# Reading a nanobody interface on the restriction enzyme HgiEI

Target, the type II restriction enzyme HgiEI from Herpetosiphon aurantiacus: MAINPITRNKIKDYLNSFIQQQLSVYRERSLREFQDVDSYLPSLSKDGDLKPFHASLIPASIMRLNRFERSLSTGLGSTFEECTRLIALDHHAVALRNYDIQAALDQAQWAAIDQLISIIDRGLKHQTPSLNQMLEQIQSIPLTGILETHIVRADLYIQRHDGSELFFEIKSPKPNKGQCLEVMQRLLRIYTIKQQSAVPVKAFYAMAYNPWGISRASYRSSNTKKYTDFSNAVVIGQEFWSLIGEPSTYTELLEIYHEVGLAKSAEITQKLLQ

Starting nanobody: QVQLVETGGGLVQPGGSLRLSCTASGFAFSRYSMNWVRQAPGKGLEWLSGMSYSGGSTSYADSVKGRFTISRDNAKNTLYLQMNSLQPDDTAVYFCAKWFPFELYGSLDDFDYWGQGTQVTVSS

Predicted starting complex, target first:
């Protein structure tokens, strides 16, 4: 099994705590119900939760379900990051979240990266971005000799046992254009910084699942395909979790999420429907 | 056009030595970290050694540490692998690679970033 029993229990404990925290936030942030205009309009919300047009049109029970699902979805990304770290620690030499790379590059190199992203932003006539071609262009520019220092953050850093390095941006499988450009810029920065490395380096846009199916071939996001180097920059679902652990990691982790969900099922249903 | 051409392979007896060369053209070789990898029959790619573009940093896989030495001559656009104490397990096709190691999920048919390889056979 790719997820050993100790790590499985840590993941279960983490996910149980996550669900409890989501239910606690739901309990503490009561939905302001719309009974009539005169009673709703004087309402105040410390957290900015008032939605008078939604609340006037949509039954409160549906508003509560929608609010919970949205809060859960917002927090779920953090669960992917932590589960990745826990599994990676069993399979790799180092696994760190929110890893900062402070590096000094020639100012022309930073500017070249920004210009390449600007070209993608302004539109492609016939071709998707190529990391290889863009990195060649960055490496071919005349250097000024003036260094600028920047901090580049990766969501997850892995050092393999052979010393090779993996960097991941763990993001939505349905990105907008801006998100695609941000990730491509970050990948170019990481690769340019790591040009001096004596070990293999890979950097990826990681998607925890594929919303269109199990295989890469089923993936349909036009933004991802248009604004990233999909073949070389993106790892999806089983591809991602196989790099973190083993080929069975994706299935095993999803089973753990399901087990936690089943164990919490009655509590979740009771709190949301009441 | 980026080209990487490996030479220096051949048949050698156990305990023998070989020196591989990789001649680069079509890119600014002196600005790239370079690597040696190998593929044994029926197996995947194995990373062996890497060298920074300045030559100031080197790394070796445990399987070759102490036996193999990576070096480069930026004036000749050439990367070298000195292989000593060769054993039958070292039988493989040896490739040099530019630092852009996309092959975990990319295609190996992009000749711009891999050489064609040179066969090393260690047999009595």
């Amino acid at each position: 099994m790719a997820i050993n029993p100790i790590t499985r229990n840590k993941i279960k404990d983490y996910l149980n705590s996550f669900i409890q925290q989501q239910l606690s936030v739901y309990r503490e942030r009561s939905l302001r119900e719309f009974q009539d205009v005169d009673s709703y309009l004087p309402s105040l919300s410390k957290d900015g939760d008032l939605k008078p047009f939604h609340a006037s049109l949509i039954p409160a029970s549906i508003m509560r379900l929608n609010r919970f699902e949205r809060s859960l979805s917002t927090g779920l990304g953090s669960t992917f990051e932590e589960c990745t770290r826990l599994i990676a620690l069993d399979h790799h030499a180092v696994a760190l979240r929110n890893y900062d790379i402070q590096a000094a590059l020639d100012q022309a190199q930073w500017a070249a990266i920004d210009q390449l992203i600007s070209i993608i932003d302004r539109g492609l006539k016939h071709q998707t971005p190529s990391l290889n071609q863009m990195l060649e262009q960055i490496q071919s520019i005349p250097l000024t000799g003036i260094l600028e220092t920047h901090i580049v953050r990766a969501d997850l850093y892995i050092q393999r046992h052979d010393g090779s390095e993996l960097f991941f941006e763990i993001k939505s499988p349905k990105p907008n254009k801006g998100q695609c450009l941000e990730v491509m810029q970050r990948l170019l920065r990481i690769y340019t910084i790591k040009q001096q490395s004596a070990v293999p380096v890979k950097a990826f846009y990681a998607m925890a699942y594929n919303p269109w199916g199990i295989s890469r071939a089923s993936y349909r996001s036009s933004n991802t395909k248009k604004y990233t180097d999909f073949s070389n920059a993106v790892v999806i679902g089983q591809e991602f979790w196989s790099l973190i652990g083993e080929p069975s990691t994706y299935t095993e982790l999803l089973e753990i999420y399901h087990e936690v969900g089943l164990a919490k099922s009655a509590e979740i249903t009771q709190k949301l429907l009441q | 056009q980026v080209q990487l051409v490996e030479t220096g392979g051949g048949l050698v007896q156990p305990g023998g030595s070989l020196r591989l060369s990789c001649t680069a053209s079509g890119f600014a070789f002196s600005r790239y970290s370079m690597n040696w990898v190998r593929q044994a029959p029926g197996k995947g790619l194995e990373w062996l050694s890497g060298m920074s573009y300045s030559g100031g940093s080197t790394s070796y896989a445990d399987s070759v540490k102490g036996r193999f030495t990576i070096s480069r001559d930026n004036a000749k656009n050439t990367l070298y692998l000195q292989m000593n104490s060769l054993q039958p397990d070292d039988t493989a096709v040896y490739f040099c690679a530019k630092w852009f190691p996309f092959e975990l999920y990319g295609s190996l048919d992009d000749f711009d970033y891999w050489g064609q390889g040179t066969q090393v056979t260690v047999s009595s």

The site on the target includes helical residues from L131 to S140 and from Y191 to Q196, a loop from S197 to P200, and strand residues such as L166, K202 and F204, with N232, E239 and L243 also contributing. Numbering runs sequentially along each chain and follows no antibody scheme.

All structures and outcomes here come from prediction, and none has been measured. Each variant is built on the best design so far, called the parent. The first parent is the starting nanobody, which the calculation cannot place on the target with confidence.

## 1. Position 99

Problem: What happens when the binder's CDR3 changes from W to T at position 99?

Solution: The variant is disfavored by the calculation, so W99 stays. Threonine replaces a large aromatic ring with a small polar side chain, but neither design has a reliable pose, so contacts cannot explain the difference.

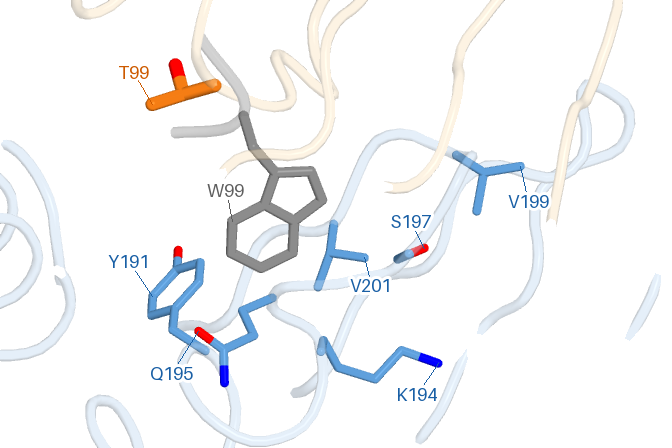
W to T at position 99, with the old side chain gray, the new one orange, and target residues including Y191, K194 and Q195 blue. Dashes in these pictures mark polar contacts in a single prediction; some don't hold up in repeat predictions, and the text doesn't count them.

## 2. Position 100

Problem: How does the neighboring CDR3 substitution, F to N at position 100, fare?

Solution: The calculation disfavors it, and the parent is kept. A hydrophobic ring becomes a small amide, though with both placements uncertain, no particular contact can be blamed.

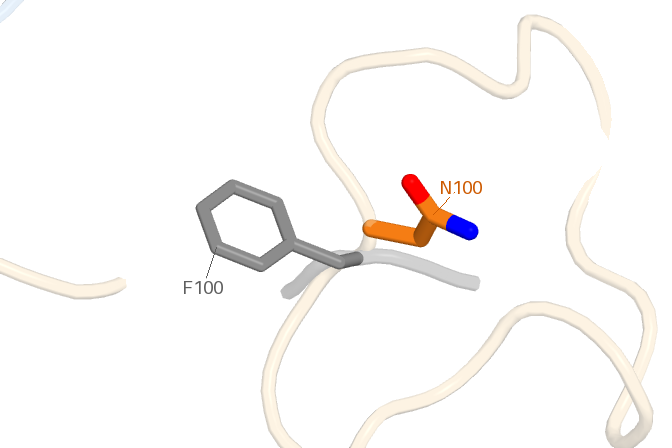
F to N at position 100, with the old binder laid onto the new pose and no target residue near enough to draw.

## 3. Position 99

Problem: What does W to Y at position 99 do in CDR3?

Solution: This variant is strongly favored and becomes the parent. The nanobody now has a well-defined pose, in which its Y99 hydrogen bonds to target N132 and rests against both N132 and L135. Tyrosine plausibly supplies a ring for the leucine and a hydroxyl for the amide, fitting where tryptophan may be too bulky and threonine too short.

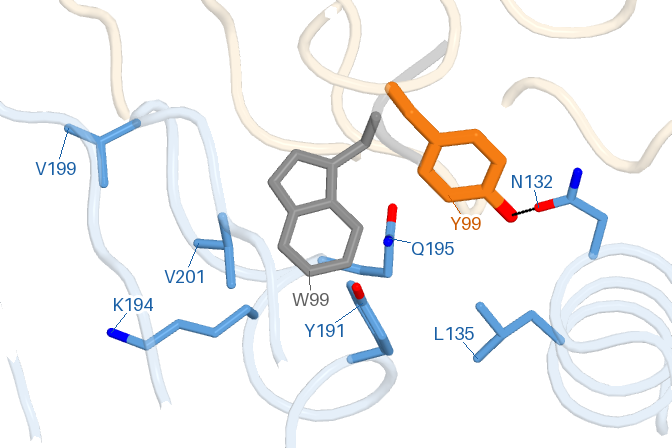
W to Y at position 99, with target residues including N132, L135, Y191 and Q195.

## 4. Positions 51 and 104

Problem: What follows from M to F at position 51 in CDR2, together with L to F at position 104 in CDR3?

Solution: The pair is strongly disfavored and is dropped. In the parent, binder M51 grazes target A198, and binder L104 lies against target L243. With two phenylalanines, the pose becomes uncertain. Either rigid ring might crowd its surroundings, but their effects cannot be separated.

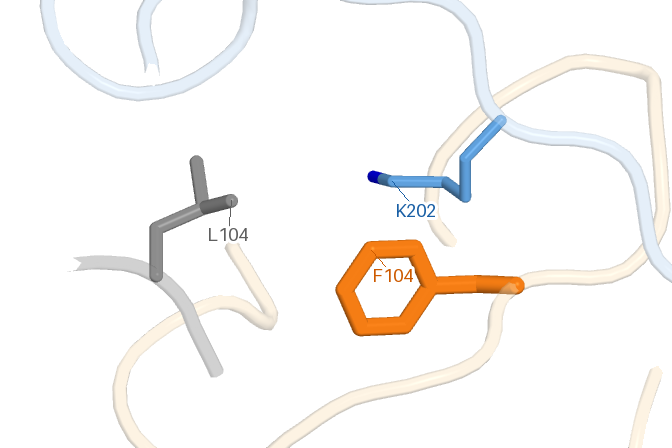
L to F at position 104, with target K202 and the old binder laid onto the new pose.

## 5. Positions 33 and 51

Problem: How does the design respond to S to Y at position 33 in CDR1 and M to L at position 51 in CDR2?

Solution: The calculation disfavors this by a wide margin, and the parent stands. Binder S33 had used its backbone to hydrogen bond with target Q195, while M51 had only brushed target A198. The variant has no dependable placement. A large ring may not fit where the backbone approaches the target so closely, although the leucine could also be responsible.

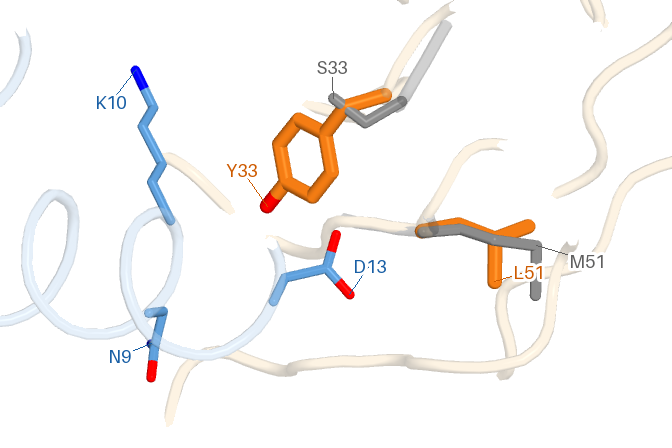
S to Y at position 33 and M to L at position 51, with target N9, K10 and D13 and the old binder laid onto the new pose.

## 6. Positions 32 and 104

Problem: What is the effect of Y to T at position 32 in CDR1, combined with L to R at position 104 in CDR3?

Solution: The result is heavily disfavored, and neither substitution is kept. The parent's Y32 hydrogen bonds to the backbone of target L135 and E136 and to the E136 side chain, and it nestles against those residues, Q139 and Q195. No clear pose survives the change. Threonine probably cannot span that surface, and arginine puts a charge where L104 met the target's nonpolar L243, so either could account for the loss.

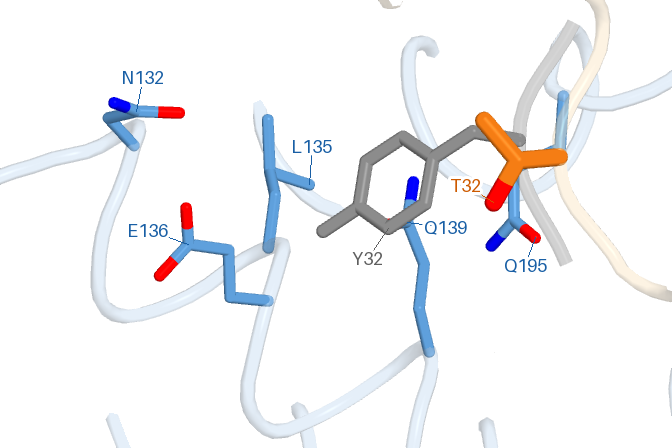
Y to T at position 32, with target N132, L135, E136, Q139 and Q195.

## 7. Positions 28 and 51

Problem: Where do A to V at position 28 in CDR1 and M to I at position 51 in CDR2 leave the design?

Solution: The calculation favors the pair, and both are carried forward. The backbone hydrogen bond from binder A28 to target E136 gives way to light contact between V28 and target Q139 and S140. Binder I51 skims target S197 as well as A198.

Elsewhere, binder Y105 gains packing and a hydrogen bond with target R216, plus a bond to the backbone of V234, while binder Y32 loses its hydrogen bonds to E136. Since the new side chains touch so little, they may act by adjusting how the loops sit. This variant alone cannot apportion the credit.

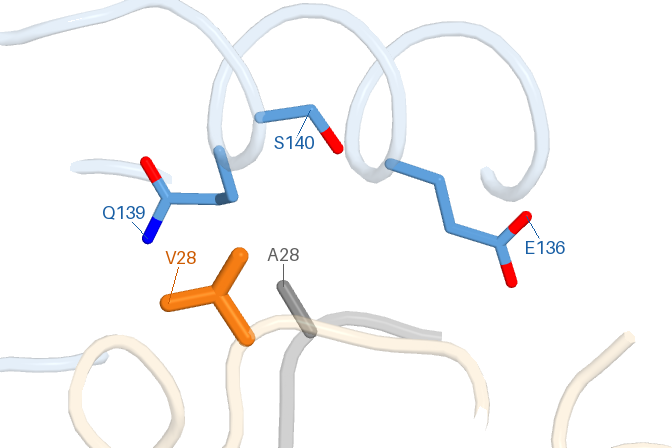
A to V at position 28, with target E136, Q139 and S140.

## 8. Positions 28 and 59

Problem: What comes of V to A at position 28 in CDR1 alongside S to G at position 59 in CDR2?

Solution: This combination is strongly disfavored, leaving the parent in place. Binder V28 had lightly touched target Q139 and S140, and binder S59 had sat against target A198 and hydrogen bonded to its backbone. The new pose is unreliable. Because alanine at 28 allows a clear pose in variant 3, suspicion falls more on glycine, which removes a hydroxyl and adds flexibility, but it is not tested alone.

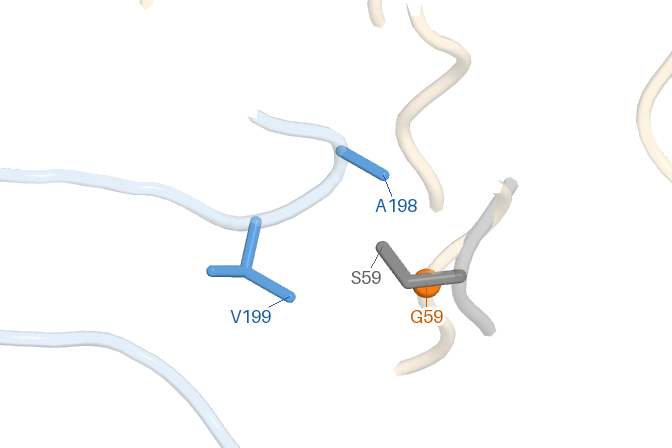
S to G at position 59, with target A198 and V199.

## 9. Position 98

Problem: How does K to N at position 98, at the base of CDR3, compare with the parent?

Solution: It is sharply disfavored by the calculation, so K98 remains. The lysine forms a salt bridge with target E136, and with asparagine the nanobody can no longer be placed confidently. Asparagine is shorter and neutral, which suggests that charge, reach or both matter here.

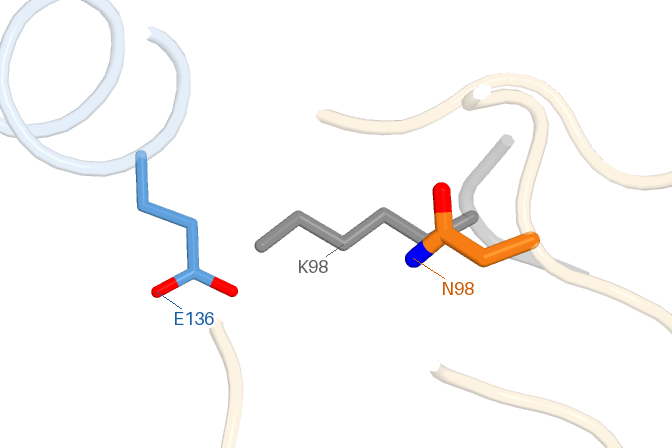
K to N at position 98, with target E136.

## 10. Positions 28 and 102

Problem: What if V to A at position 28 in CDR1 accompanies F to W at position 102 in CDR3?

Solution: The calculation strongly disfavors the variant, and it is set aside. In the parent, V28 only skirts target Q139 and S140, whereas F102 presses against target K202, F204 and L243. The variant lacks a trustworthy pose. That largely nonpolar patch may suit a phenyl ring better than a wider indole, though a contribution from position 28 cannot be excluded.

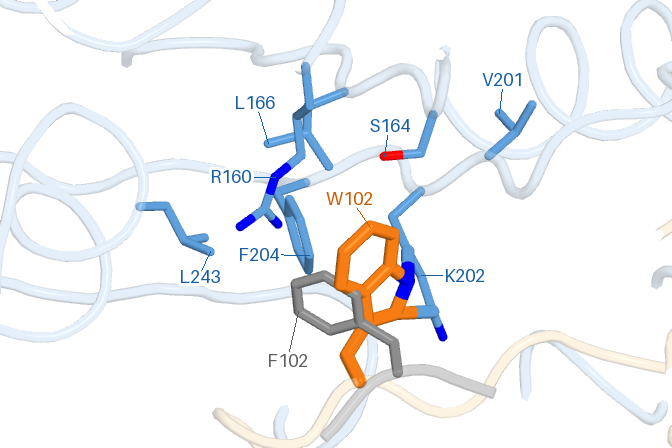
F to W at position 102, with target residues including L166, K202, F204 and L243.

## 11. Position 110

Problem: What does D to T at position 110 in CDR3 bring?

Solution: The substitution is favored and joins the parent. Binder D110 had formed a salt bridge with target K202, and T110 instead hydrogen bonds to target N232. In this design binder D109 pairs with K202, which may make the charge at 110 dispensable.

Binder F111 also gains contact with target L131, and binder Y32 recovers its bond to the E136 backbone. Binder Y105 leaves target R216 and V234 to bond with the backbone of E239. The benefit may therefore come from the wider rearrangement as much as from the new hydroxyl.

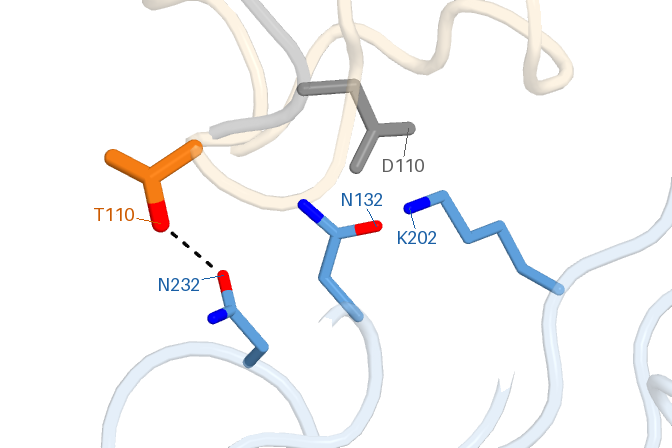
D to T at position 110, with target N132, K202 and N232.

## 12. Position 51

Problem: On its own, what does I to M at position 51 do in CDR2?

Solution: Methionine is disfavored by the calculation, and I51 is retained. Both side chains make only glancing contact with target A198. However, binder Y32, S59 and Y105 lose their hydrogen bonds to the target backbone at E136, A198 and E239, respectively. New contacts from binder L104 to target V235 and from Y105 to target Q238 apparently do not compensate. This isolates a preference for isoleucine over methionine, perhaps because it better supports the shape of CDR2.

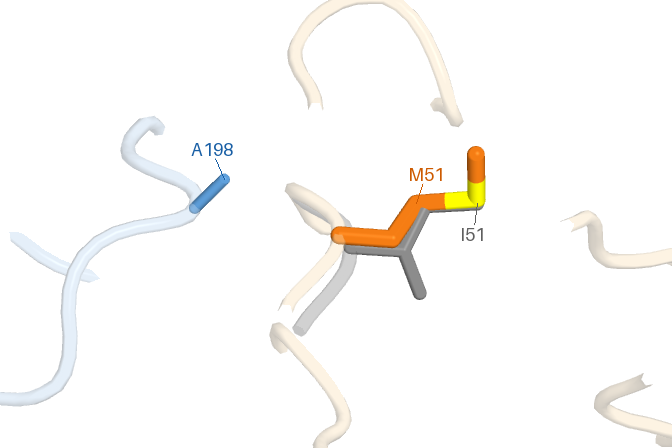
I to M at position 51, with target A198.

## 13. Positions 50 and 105

Problem: How do G to V at position 50 in CDR2 and Y to H at position 105 in CDR3 fare together?

Solution: They are strongly disfavored, and the parent is unchanged. Binder G50 had just reached target A198, while binder Y105 had leaned on target E239 and bonded to its backbone. Afterward the placement is uncertain. Valine may need room that glycine does not, or histidine may fall short of tyrosine's reach.

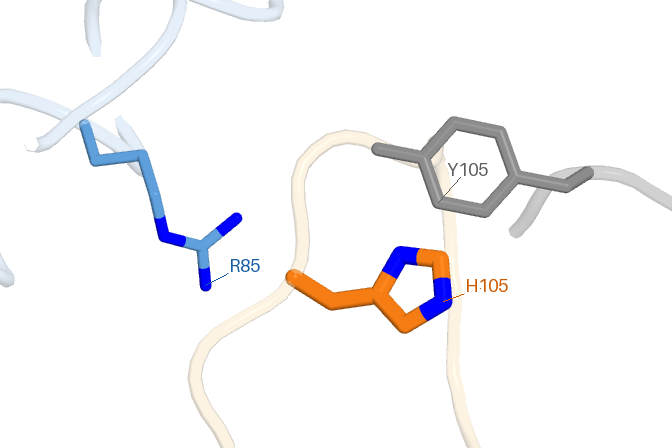
Y to H at position 105, with target R85 and the old binder laid onto the new pose.

## 14. Position 104

Problem: What results from L to I at position 104 in CDR3?

Solution: The calculation is essentially indifferent, so the parent keeps L104. Leucine contacts target L243, whereas isoleucine settles against F204, V235 and E239. Binder K98 gains a hydrogen bond to target N132, binder F102 reaches target R160, and binder Y105 trades its E239 contacts for a bond to target Q238. The patch seems to accept either aliphatic shape, and added contacts need not improve predicted binding.

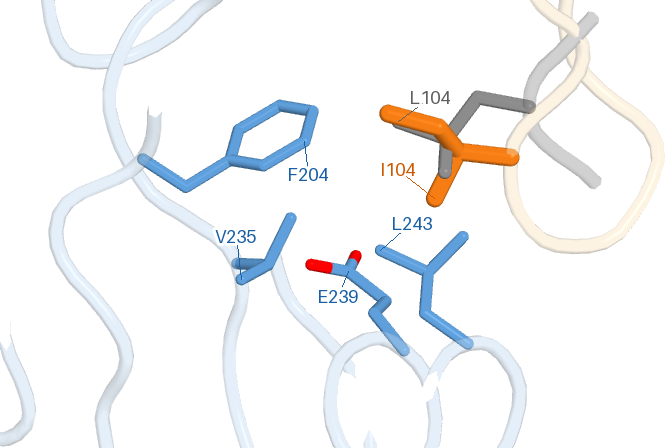
L to I at position 104, with target F204, V235, E239 and L243.

## The resulting design and the target's preferences

The best design overall is variant 11, which is strongly favored over the start. It carries A to V at position 28, M to I at position 51, W to Y at position 99 and D to T at position 110.

Its sequence: QVQLVETGGGLVQPGGSLRLSCTASGFVFSRYSMNWVRQAPGKGLEWLSGISYSGGSTSYADSVKGRFTISRDNAKNTLYLQMNSLQPDDTAVYFCAKYFPFELYGSLDTFDYWGQGTQVTVSS

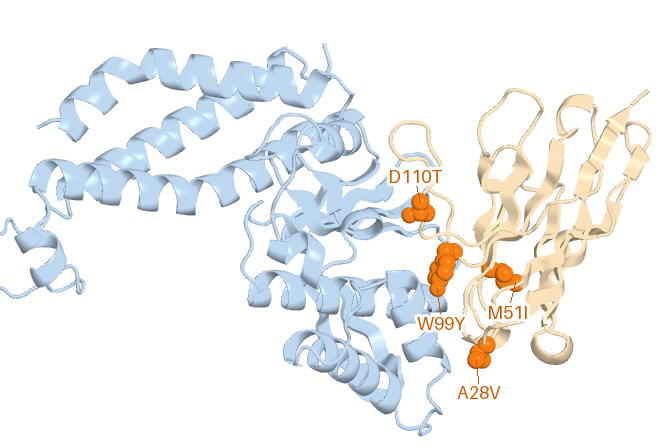
The whole final complex, with the target pale blue, the binder pale orange and the side chains that differ from the start as orange spheres.

The predictions favor a binder whose CDR3 spans both a helix and a nonpolar patch. At the helix, tyrosine at 99 meets target L135 and lysine at 98 pairs with target E136, the preferences most strongly supported by single substitutions. Binder F111 and Y113 add packing around target N132. At the patch, binder F102 covers target L166, K202, F204 and L243, and either leucine or isoleucine serves at 104. Around these, binder F100 rests on target P200, D109 balances target K202, Y105 bonds to the target backbone at E239, and a neutral threonine at 110 reaches target N232.

The other loops supply many of the modelled hydrogen bonds. Binder R31 and Y32 engage the target from L135 to I141, binder S33 and Y53 hold target Q195, and binder S59 bonds to target A198. Isoleucine is preferred to methionine at 51 despite making little contact.

The predictions argue against tryptophan or threonine at 99 and asparagine at 98 or 100. More tentatively, because the evidence comes from paired substitutions, they discourage added bulk at 33, 50 or 102, shorter side chains at 32, 59 or 105, phenylalanine or leucine at 51, and phenylalanine or arginine at 104.